# Reading a Greasy Strand Between Lysines: An Antibody Against YabP

The target was the sporulation protein YabP from a Clostridiales bacterium, or possibly one domain of it, and the site posed a mixed chemical problem. Its strands offered a run of greasy side chains: target Val26, Val27, Ala28 and Phe29, with Ile53, Ala55 and Phe56. Charged residues sat among and beside them: Lys33, Lys52 and Lys58 were positive, while Glu31, in a loop, was negative. A binder had to cover the grease without wasting the charges.

Target sequence: MQEMNVKHTVLIEQRKNITVSGVESVVAFSEVKITLALIGGEKMYVAGSGLKITAFSKSSGAFTAEGSVTGVSYGGKSFAARLFK

The binder was an antibody Fv, a heavy and a light variable domain, marked here H: and L:. Residues are numbered sequentially along each chain as shown.

Starting antibody: VH: DVQLQESGPSLVKPSQTLSLTCSVTGDTKGVGGASWIRKFPGNRLEYMGYVLLKDLIHYNPSLKSRISITRDTSKNQYYLDLNSVTTEDTATYYCANINGKYWGQGTLVTVSA VL: DIVLTQSPATLSVTPGNSVSLSCRASQSVEGLLHWYQQKSHESPRLLIKYASRSVSGIPSRFRGRGRGTRFRLSINSVETEDFGMYFCQQIYTNNGTFGGGTKLEIK

Predicted starting complex, target first:
């Protein structure tokens, strides 16, 4: 049996709805930016306008939001930045 | 059009629990949560926390285990409980919608023996 | 935690003159900063959202600018109704921290 890995998926429908799995928590939210902490510690950012969180389940890690989605990006230090404290 | 209104006692004795209700009326379909904010004597504002969804609740670390923010979606009400109050908790308490556009009128709560 | 430092603490101005209020964050909050006005015996009123975006019903003499750690609220041609407290709030984190405020008073 393979050791269970954190599943992370992103589905954006019509640039109006975003569904994300593998979410550990919602770190911050506004109508223009939502910051998610993913299982495993990485941050994910949803950029847009009129963003509204419609569901989040801590137990399943399922997250949904609606609004005008303009971008998705992932946070993390560059390799060089990780080498400097 | 949305209106928020705080209600609860204006005087609470030290060591008791301060309990407030935020009632939301008007076009409540657009209201998906509430924040609690307080203003101390001397005009300092403190963000106390919010509730948005069942699994989306946040409390200001400065209030730690003393605070509870809950909701009753069937009544369009939000609740603040602040345990073990002292005179330093004397403030005007506000509820607001999450984006800060709509605020209640505020209710002064005095903590005094 | 993010600390917002507002300066000056008090600003005296003659109506008709323009002023600028400062809000500095201890770390970048990008553009995720709001400005509020609170007059005596009133609730806070949202003036500027997301550093520089207008809010419906707010006079155009209120303008915001800034990004990152340094933000300013400008009031062009201050009117007597503008006197009161002004607060910045960061919404970059869930803590929603407010600045200590600037009192705008008549000179």
């Amino acid at each position: 049996m393979q050791e269970m890995n954190v599943k992370h998926t992103v589905l954006i429908e019509q640039r109006k709805n975003i569904t994300v799995s593998g979410v550990e928590s919602v770190v911050a939210f506004s109508e223009v930016k939502i910051t998610l902490a993913l299982i495993g510690g990485e941050k994910m950012y949803v950029a847009g306008s009129g963003l509204k969180i419609t569901a989040f389940s801590k137990s399943s890690g399922a997250f949904t939001a609606e609004g005008s989605v303009t971008g998705v990006s992932y946070g993390g230090k560059s390799f060089a930045a990780r080498l400097f404290k | 059009d949305v209106q928020l209104q705080e209600s609860g006692p204006s005087l609470v004795k030290p060591s008791q629990t301060l309990s407030l209700t935020c009632s939301v009326t008007g076009d409540t379909k657009g209201v998906g949560g509430a924040s609690w904010i307080r203003k101390f004597p001397g005009n300092r504002l403190e963000y106390m926390g919010y509730v948005l969804l069942k699994d989306l609740i946040h409390y200001n670390p400065s209030l730690k285990s003393r605070i509870s923010i809950t909701r009753d979606t069937s009544k369009n009400q939000y609740y603040l409980d602040l345990n073990s109050v002292t005179t330093e908790d004397t403030a005007t308490y506000y509820c607001a919608n999450i984006n800060g556009k709509y605020w209640g009128q505020g209710t002064l709560v005095t903590v005094s023996a | 935690d993010i600390v917002l430092t507002q300066s000056p603490a008090t600003l005296s101005v003659t109506p008709g003159n323009s002023v600028s209020l400062s809000c500095r964050a201890s770390q970048s909050v990008e553009g995720l900063l709001h400005w509020y006005q609170q007059k005596s015996h009133e609730s806070p009123r949202l003036l500027i959202k997301y550093a520089s975006r207008s809010v419906s019903g707010i006079p155009s003499r209120f303008r915001g600018r800034g990004r990152g750690t340094r933000f300013r609220l400008s009031i062009n041609s201050v009117e007597t109704e503008d006197f009161g407290m002004y607060f910045c709030q960061q919404i970059y984190t869930n803590n929603g921290t407010f600045g200590g405020g600037t009192k705008l008073e008549i000179k």

In the starting model, the second heavy-chain loop did much of the covering. H:Leu52 lay against target Phe29 and Ile53, H:Leu53 against Ala55, and H:Leu56 against Val26, Ile53 and Phe56. H:Asp55 sat by Phe56 and Lys58, and its side chain hydrogen-bonded to the backbone of Lys58. H:Tyr50 and H:Ile98 both met Phe29. From the light chain, L:Glu30 formed a salt bridge with Lys33, L:Tyr50 packed by Ser30 and Val32 and hydrogen-bonded to the backbone of Glu31, and L:Asn94 hydrogen-bonded to the backbone of Val26 and Val27.

The structures and the verdicts on binding alike came from computer prediction, not from laboratory measurement. Each mutant was judged against the parent, the best design up to that point.

## 1. H:Leu56Ile/L:Thr93Gly

Against the target, the H:Leu56Ile/L:Thr93Gly mutant was predicted to perform worse than the parent, so the starting antibody remained the parent. H:Ile56, in the second heavy-chain loop, kept the leucine's contacts with target Val26, Ile53 and Phe56. L:Thr93, in the third light-chain loop, had only brushed target Ala28, and glycine made no steady contact. The contacts offered no clear reason for the loss, and with two replacements made together, neither could be blamed alone.

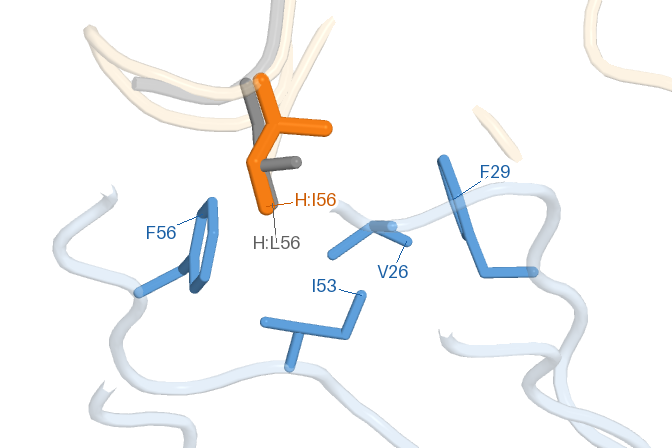
Close-up of H:Leu56Ile near target Val26, Phe29, Ile53 and Phe56, with the old side chain in gray, the new one in orange and the target's residues in blue. The close-ups each come from a single predicted structure, whose polar contacts are dashed; the text follows the consensus of the predictions, so the two can differ.

## 2. H:Val31Asn

The effect of H:Val31Asn on binding, judged against the parent, was predicted to be an improvement, and this mutant became the new parent. Position 31 lay in the first heavy-chain loop, where valine had no steady contact with the target. Asparagine came only marginally close to target Lys52, while H:Leu56 elsewhere lost its packing on Phe56. So the contacts did not really account for the gain. One tentative inference was that a polar side chain suited a place near a lysine better than a greasy one did.

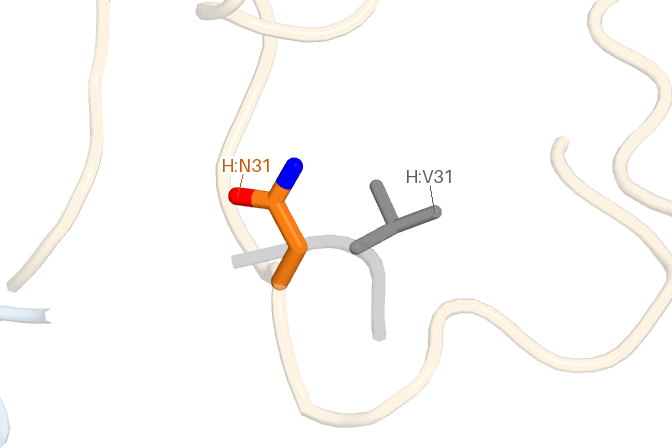
Close-up of H:Val31Asn, with no target residue close enough to be drawn.

## 3. H:Leu56Ile

The parent was next altered by H:Leu56Ile alone, and its grip on the target was predicted to stay about as it was. The parent was kept. Leucine had packed on target Val26 and Ile53; isoleucine kept both and also met Phe29 and Phe56, while L:Asn94 gained packing on Val27. Leucine and isoleucine are equally greasy and the same size, which probably explains why the swap was tolerated. It also made L:Thr93Gly a suspect in the first mutant's loss, though not a proven one, because the parent had changed in between.

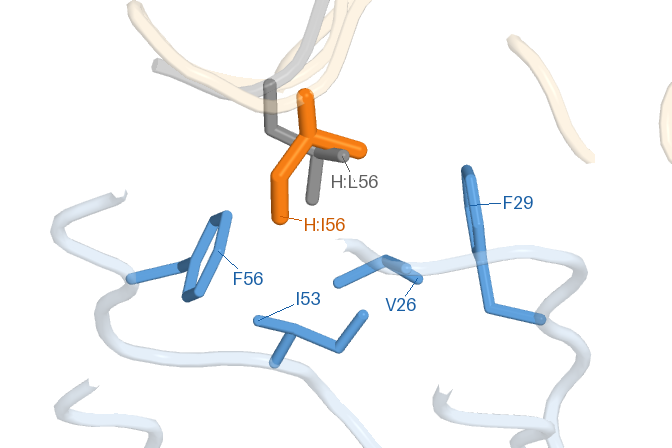
Close-up of H:Leu56Ile near target Val26, Phe29, Ile53 and Phe56.

## 4. H:Leu53Arg

The H:Leu53Arg mutant showed poorer predicted binding than the parent, which stayed in place. H:Leu53 had rested on target Ala55. Arginine gave up that packing, and its side chain hydrogen-bonded to the backbone of Thr54 instead. Elsewhere, H:Leu56 picked up Phe56 and L:Leu32 picked up Lys33. These gains evidently did not compensate in the prediction. The likely reason is that a charged side chain was a poor substitute for a greasy one beside alanine.

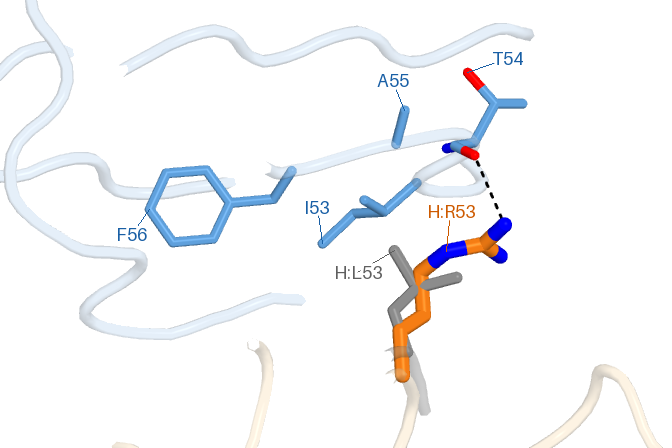
Close-up of H:Leu53Arg near target Ile53, Thr54, Ala55 and Phe56.

## 5. H:Asp55Val

Once H:Asp55Val was introduced, the binder was predicted to become a far weaker one, and the parent was retained. H:Asp55 had packed by target Phe56 and Lys58, with its side chain hydrogen-bonded to the backbone of Lys58. Valine only grazed Phe56 and lost Lys58 altogether. H:Leu53 gained packing on Ile53 and H:Leu56 on Phe56, but L:Asn94 lost its hydrogen bond to the backbone of Val26. The inference was straightforward: valine has neither the negative charge that suits a lysine nor any group able to hydrogen-bond.

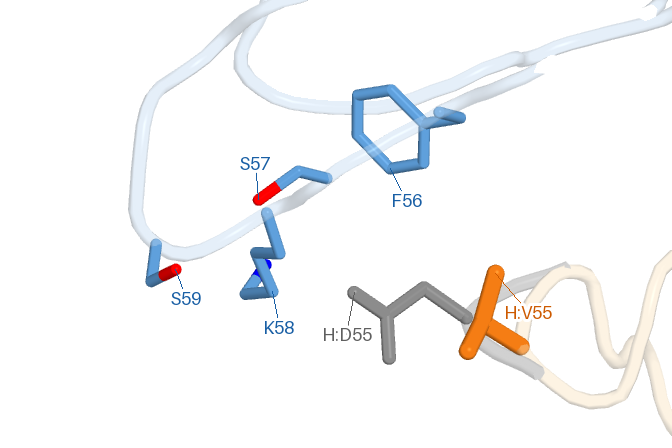
Close-up of H:Asp55Val near target Phe56, Ser57, Lys58 and Ser59.

## 6. H:Asp55Tyr

We assessed H:Asp55Tyr at the same position, and the binder was predicted to underperform the parent by a wide margin. The parent did not change. Like valine, tyrosine was left with a marginal touch on target Phe56 and nothing on Lys58. There were new contacts elsewhere: H:Leu53 on Ile53, L:Leu32 on Lys33 and L:Asn94 on Ala28. Tyrosine is aromatic and can hydrogen-bond, yet it did not replace aspartate here. What valine and tyrosine both lacked was the negative charge, which probably mattered beside Lys58.

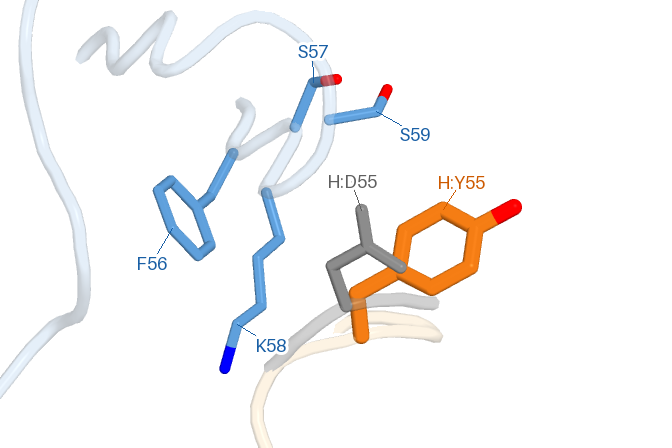
Close-up of H:Asp55Tyr near target Phe56, Ser57, Lys58 and Ser59.

## 7. H:Leu52Ser

Against the target, the H:Leu52Ser mutant was predicted to perform far worse than the parent, which therefore carried on. H:Leu52 had covered target Phe29 and Ile53, in the middle of the greasy patch. The model could not place the mutant's serine reliably, so its new contacts cannot be read. A plausible reason for the large loss is that serine is small and polar, and so poorly matched to a phenylalanine and an isoleucine.

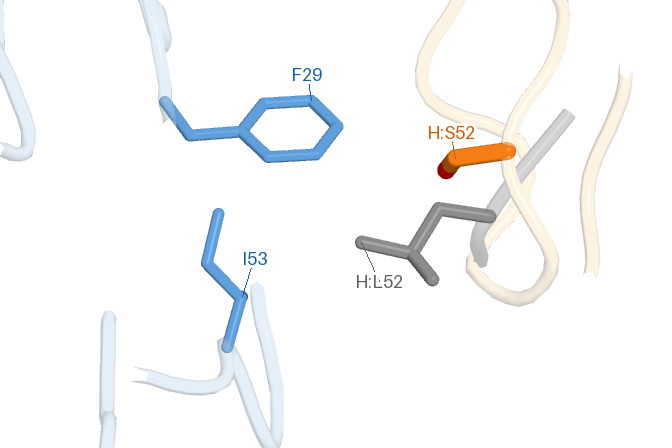
Close-up of H:Leu52Ser near target Phe29 and Ile53.

## 8. L:Asn94Ala

The effect of L:Asn94Ala, judged against the parent, was a predicted improvement, and the mutant became the new parent, now carrying H:Val31Asn and L:Asn94Ala. The side chain of L:Asn94, in the third light-chain loop, had hydrogen-bonded to the backbone of target Val26 and Val27. Alanine gave up those bonds and sat only lightly near Val27 and Ala28, while H:Leu56 gained packing on Phe29. On hydrogen bonds alone one would have expected a loss. Perhaps a small greasy side chain simply suited these greasy neighbors better, but the contacts do not settle it.

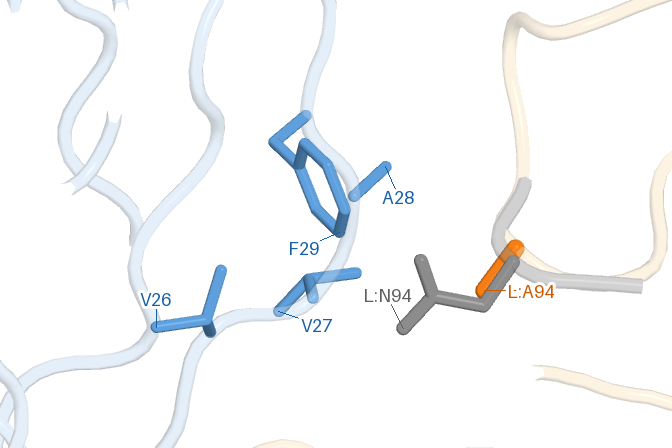
Close-up of L:Asn94Ala near target Val26, Val27, Ala28 and Phe29.

## 9. H:Ile98Val

The new parent was altered by H:Ile98Val, and its grip on the target was predicted to loosen. The parent was kept. H:Ile98, in the third heavy-chain loop, packed on target Phe29, and valine still did. Meanwhile H:Leu56 moved its packing from Phe29 to Phe56. Valine is slightly smaller than isoleucine, so the likely reason is that it covered the phenylalanine less fully.

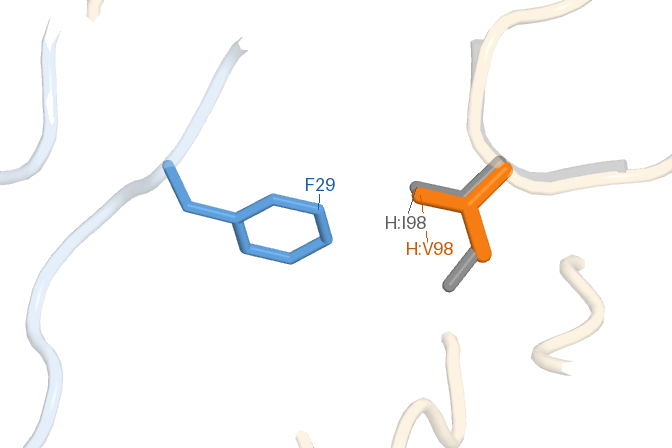
Close-up of H:Ile98Val near target Phe29.

## 10. H:Gly100Gln/H:Lys101Tyr

The H:Gly100Gln/H:Lys101Tyr mutant showed better predicted binding, and it became the parent. Both positions lay in the third heavy-chain loop, and neither had held a steady contact with the target before. H:Gln100 still had none. H:Tyr101 packed on target Glu31 and hydrogen-bonded to it. Elsewhere, H:Leu53 gained Phe56 and H:Leu56 gave up Phe29. The new contacts pointed to tyrosine, which is large and can hydrogen-bond to an acid, but the two replacements arrived together and the gain belonged to the pair.

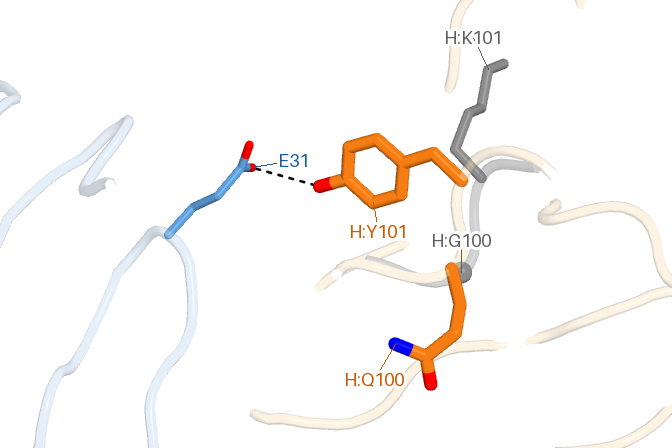
Close-up of H:Gly100Gln/H:Lys101Tyr near target Glu31.

## 11. L:Arg53Thr

Once L:Arg53Thr was introduced, the binder was predicted to become neither a tighter nor a weaker one, so the parent stood. L:Arg53, in the second light-chain loop, had been only at the fringe of target Val32. Threonine had no steady contact at all. Little was given up, which fits the neutral result.

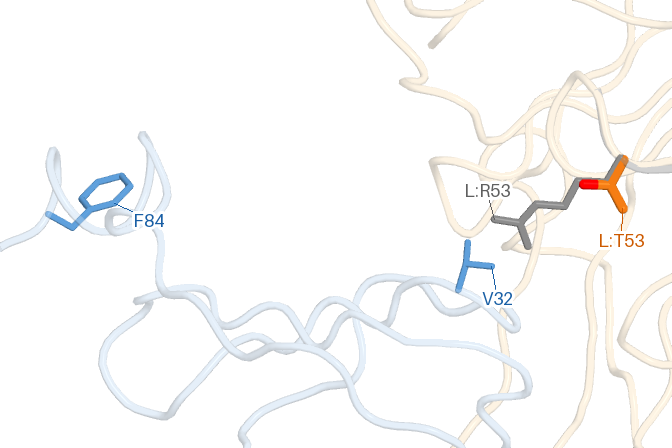
Close-up of L:Arg53Thr near target Val32 and Phe84.

## 12. H:Leu52Phe

We assessed H:Leu52Phe, and the binder was predicted to underperform the parent, which was retained. Phenylalanine kept the packing on target Phe29 but lost Ile53. The neighbors shifted too: H:Leu53 exchanged Phe56 for Ile53, H:Leu56 gained Phe56, and H:Tyr101 lost its packing on Glu31. Phenylalanine is greasy enough for this patch, so its greater bulk was the likelier problem.

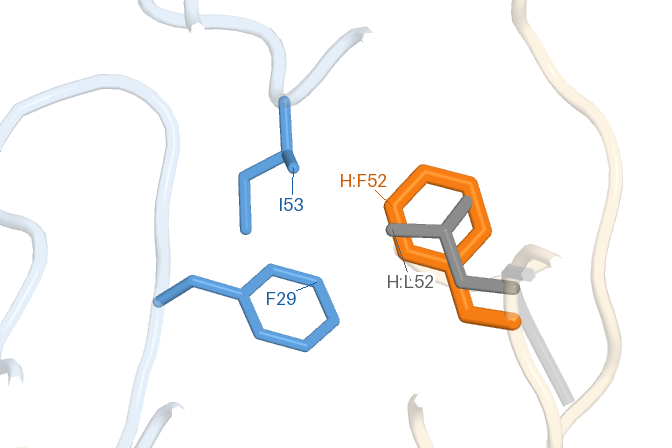
Close-up of H:Leu52Phe near target Phe29 and Ile53.

## 13. L:Tyr92Phe

Against the target, the L:Tyr92Phe mutant was predicted to perform on par with the parent, and the parent was kept. This residue of the third light-chain loop sat loosely near target Ala28 and Lys33 both before and after. H:Leu53 lost its packing on Phe56. The replacement removed only a hydroxyl, which presumably contributed little here.

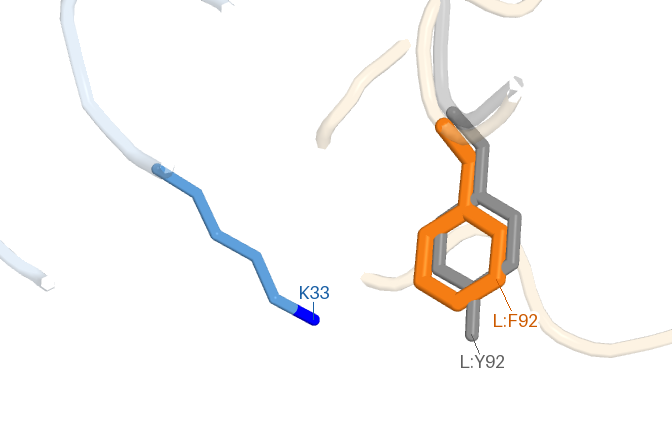
Close-up of L:Tyr92Phe near target Lys33.

## 14. H:Leu52Arg/H:Leu56Pro

The effect of H:Leu52Arg/H:Leu56Pro, judged against the parent, was predicted to be a large reduction, and the parent remained. H:Leu52 had covered target Phe29 and Ile53, and H:Leu56 had covered Val26 and Ile53. Neither new side chain could be placed reliably, so no new contacts can be described. Putting a charge and a proline where two leucines had met a greasy patch probably suited it badly, but the shares of the two replacements could not be separated.

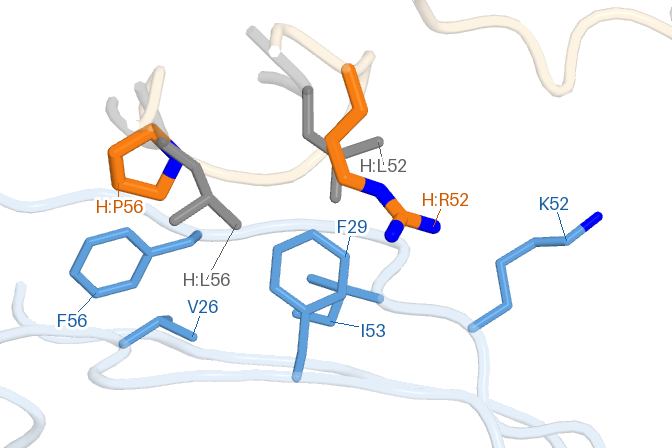
Close-up of H:Leu52Arg/H:Leu56Pro, laid onto the earlier design's pose, near target Val26, Phe29, Lys52, Ile53 and Phe56.

## 15. L:Gly31Arg

The parent was altered by L:Gly31Arg, and its grip on the target was predicted to stay as it was. The parent did not change. Neither glycine nor arginine at this first-loop position made a steady contact with the target. H:Leu53 again lost its packing on Phe56, as it had with L:Tyr92Phe, and again the prediction barely moved. That contact was probably not decisive by itself.

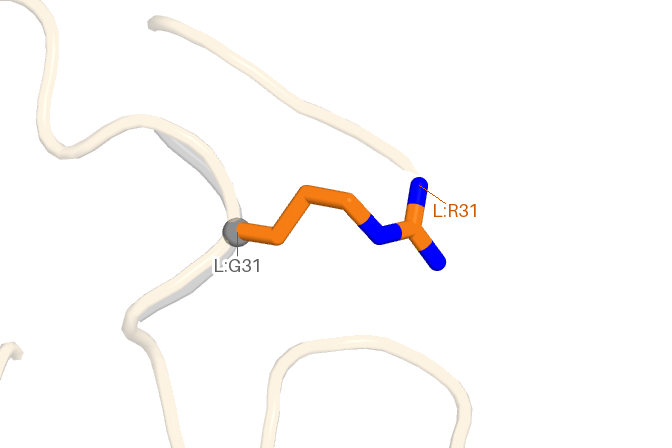
Close-up of L:Gly31Arg, with no target residue close enough to be drawn.

## 16. H:Tyr101Gly

The H:Tyr101Gly mutant showed far poorer predicted binding, and the parent was kept. H:Tyr101 had packed on target Glu31 and hydrogen-bonded to it; glycine, with no side chain to offer, made no steady contact. H:Leu53 lost Phe56 and H:Ile98 lost Phe29. In return, the backbone of H:Lys29 hydrogen-bonded to Lys52, and H:Leu56 gained Phe29. With H:Gln100 unchanged, this mutant isolated the tyrosine and suggested that the design leaned on it. What H:Gln100 added was still unknown.

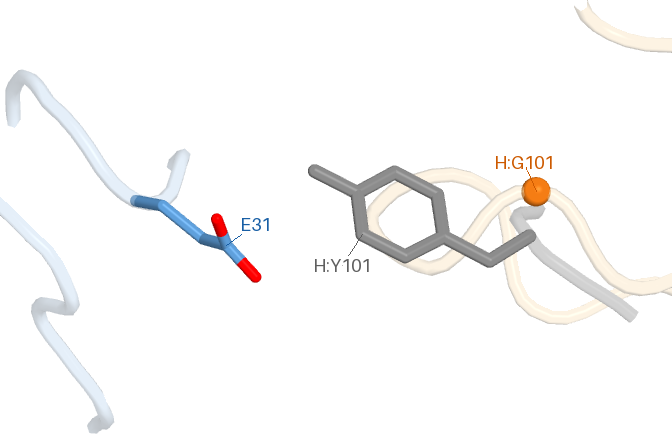
Close-up of H:Tyr101Gly near target Glu31.

## The design that came out best

The best design overall was the parent that survived to the end. It carried H:Val31Asn, H:Gly100Gln, H:Lys101Tyr and L:Asn94Ala, and it was predicted to bind far better than the starting antibody.

Final antibody: VH: DVQLQESGPSLVKPSQTLSLTCSVTGDTKGNGGASWIRKFPGNRLEYMGYVLLKDLIHYNPSLKSRISITRDTSKNQYYLDLNSVTTEDTATYYCANINQYYWGQGTLVTVSA VL: DIVLTQSPATLSVTPGNSVSLSCRASQSVEGLLHWYQQKSHESPRLLIKYASRSVSGIPSRFRGRGRGTRFRLSINSVETEDFGMYFCQQIYTANGTFGGGTKLEIK

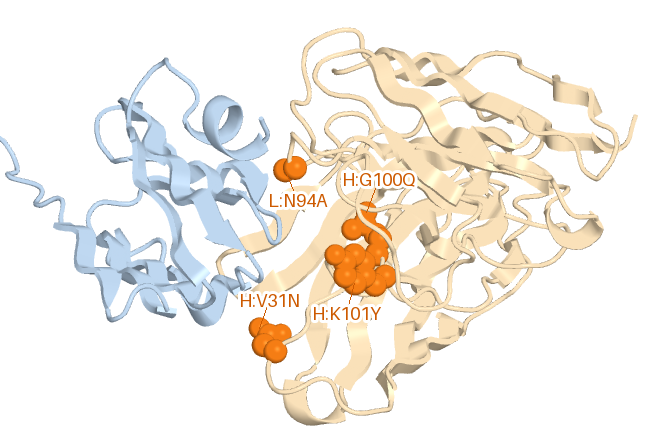
The whole final complex, with the target in pale blue, the binder in pale orange and the side chains that differ from the start as orange spheres.

## What this target wants from a binder

The predictions favored a greasy center with well-placed polar contacts around it. At H:52, leucine was the best residue tried over target Phe29 and Ile53: serine was far worse, phenylalanine was worse, and arginine failed badly in company with proline at H:56. At H:53, leucine beside Ala55 was preferred to arginine. H:56 accepted leucine or isoleucine; proline there was tested only in that failed pair. At H:98, isoleucine was favored over the smaller valine against Phe29.

Around that center, H:55 called for aspartate beside Lys58, and neither a greasy nor an aromatic replacement served. H:101 favored tyrosine against Glu31, and glycine there was to be avoided. Alanine was preferred to asparagine at L:94, and asparagine to valine at H:31, though the contacts explained neither gain well. The light-chain positions 31, 53 and 92 tolerated the changes tried.

H:Tyr50, L:Tyr50 and L:Glu30 also touched the target in the final model, the last through its salt bridge with Lys33. None was varied, so their importance remains an expectation from the contacts alone.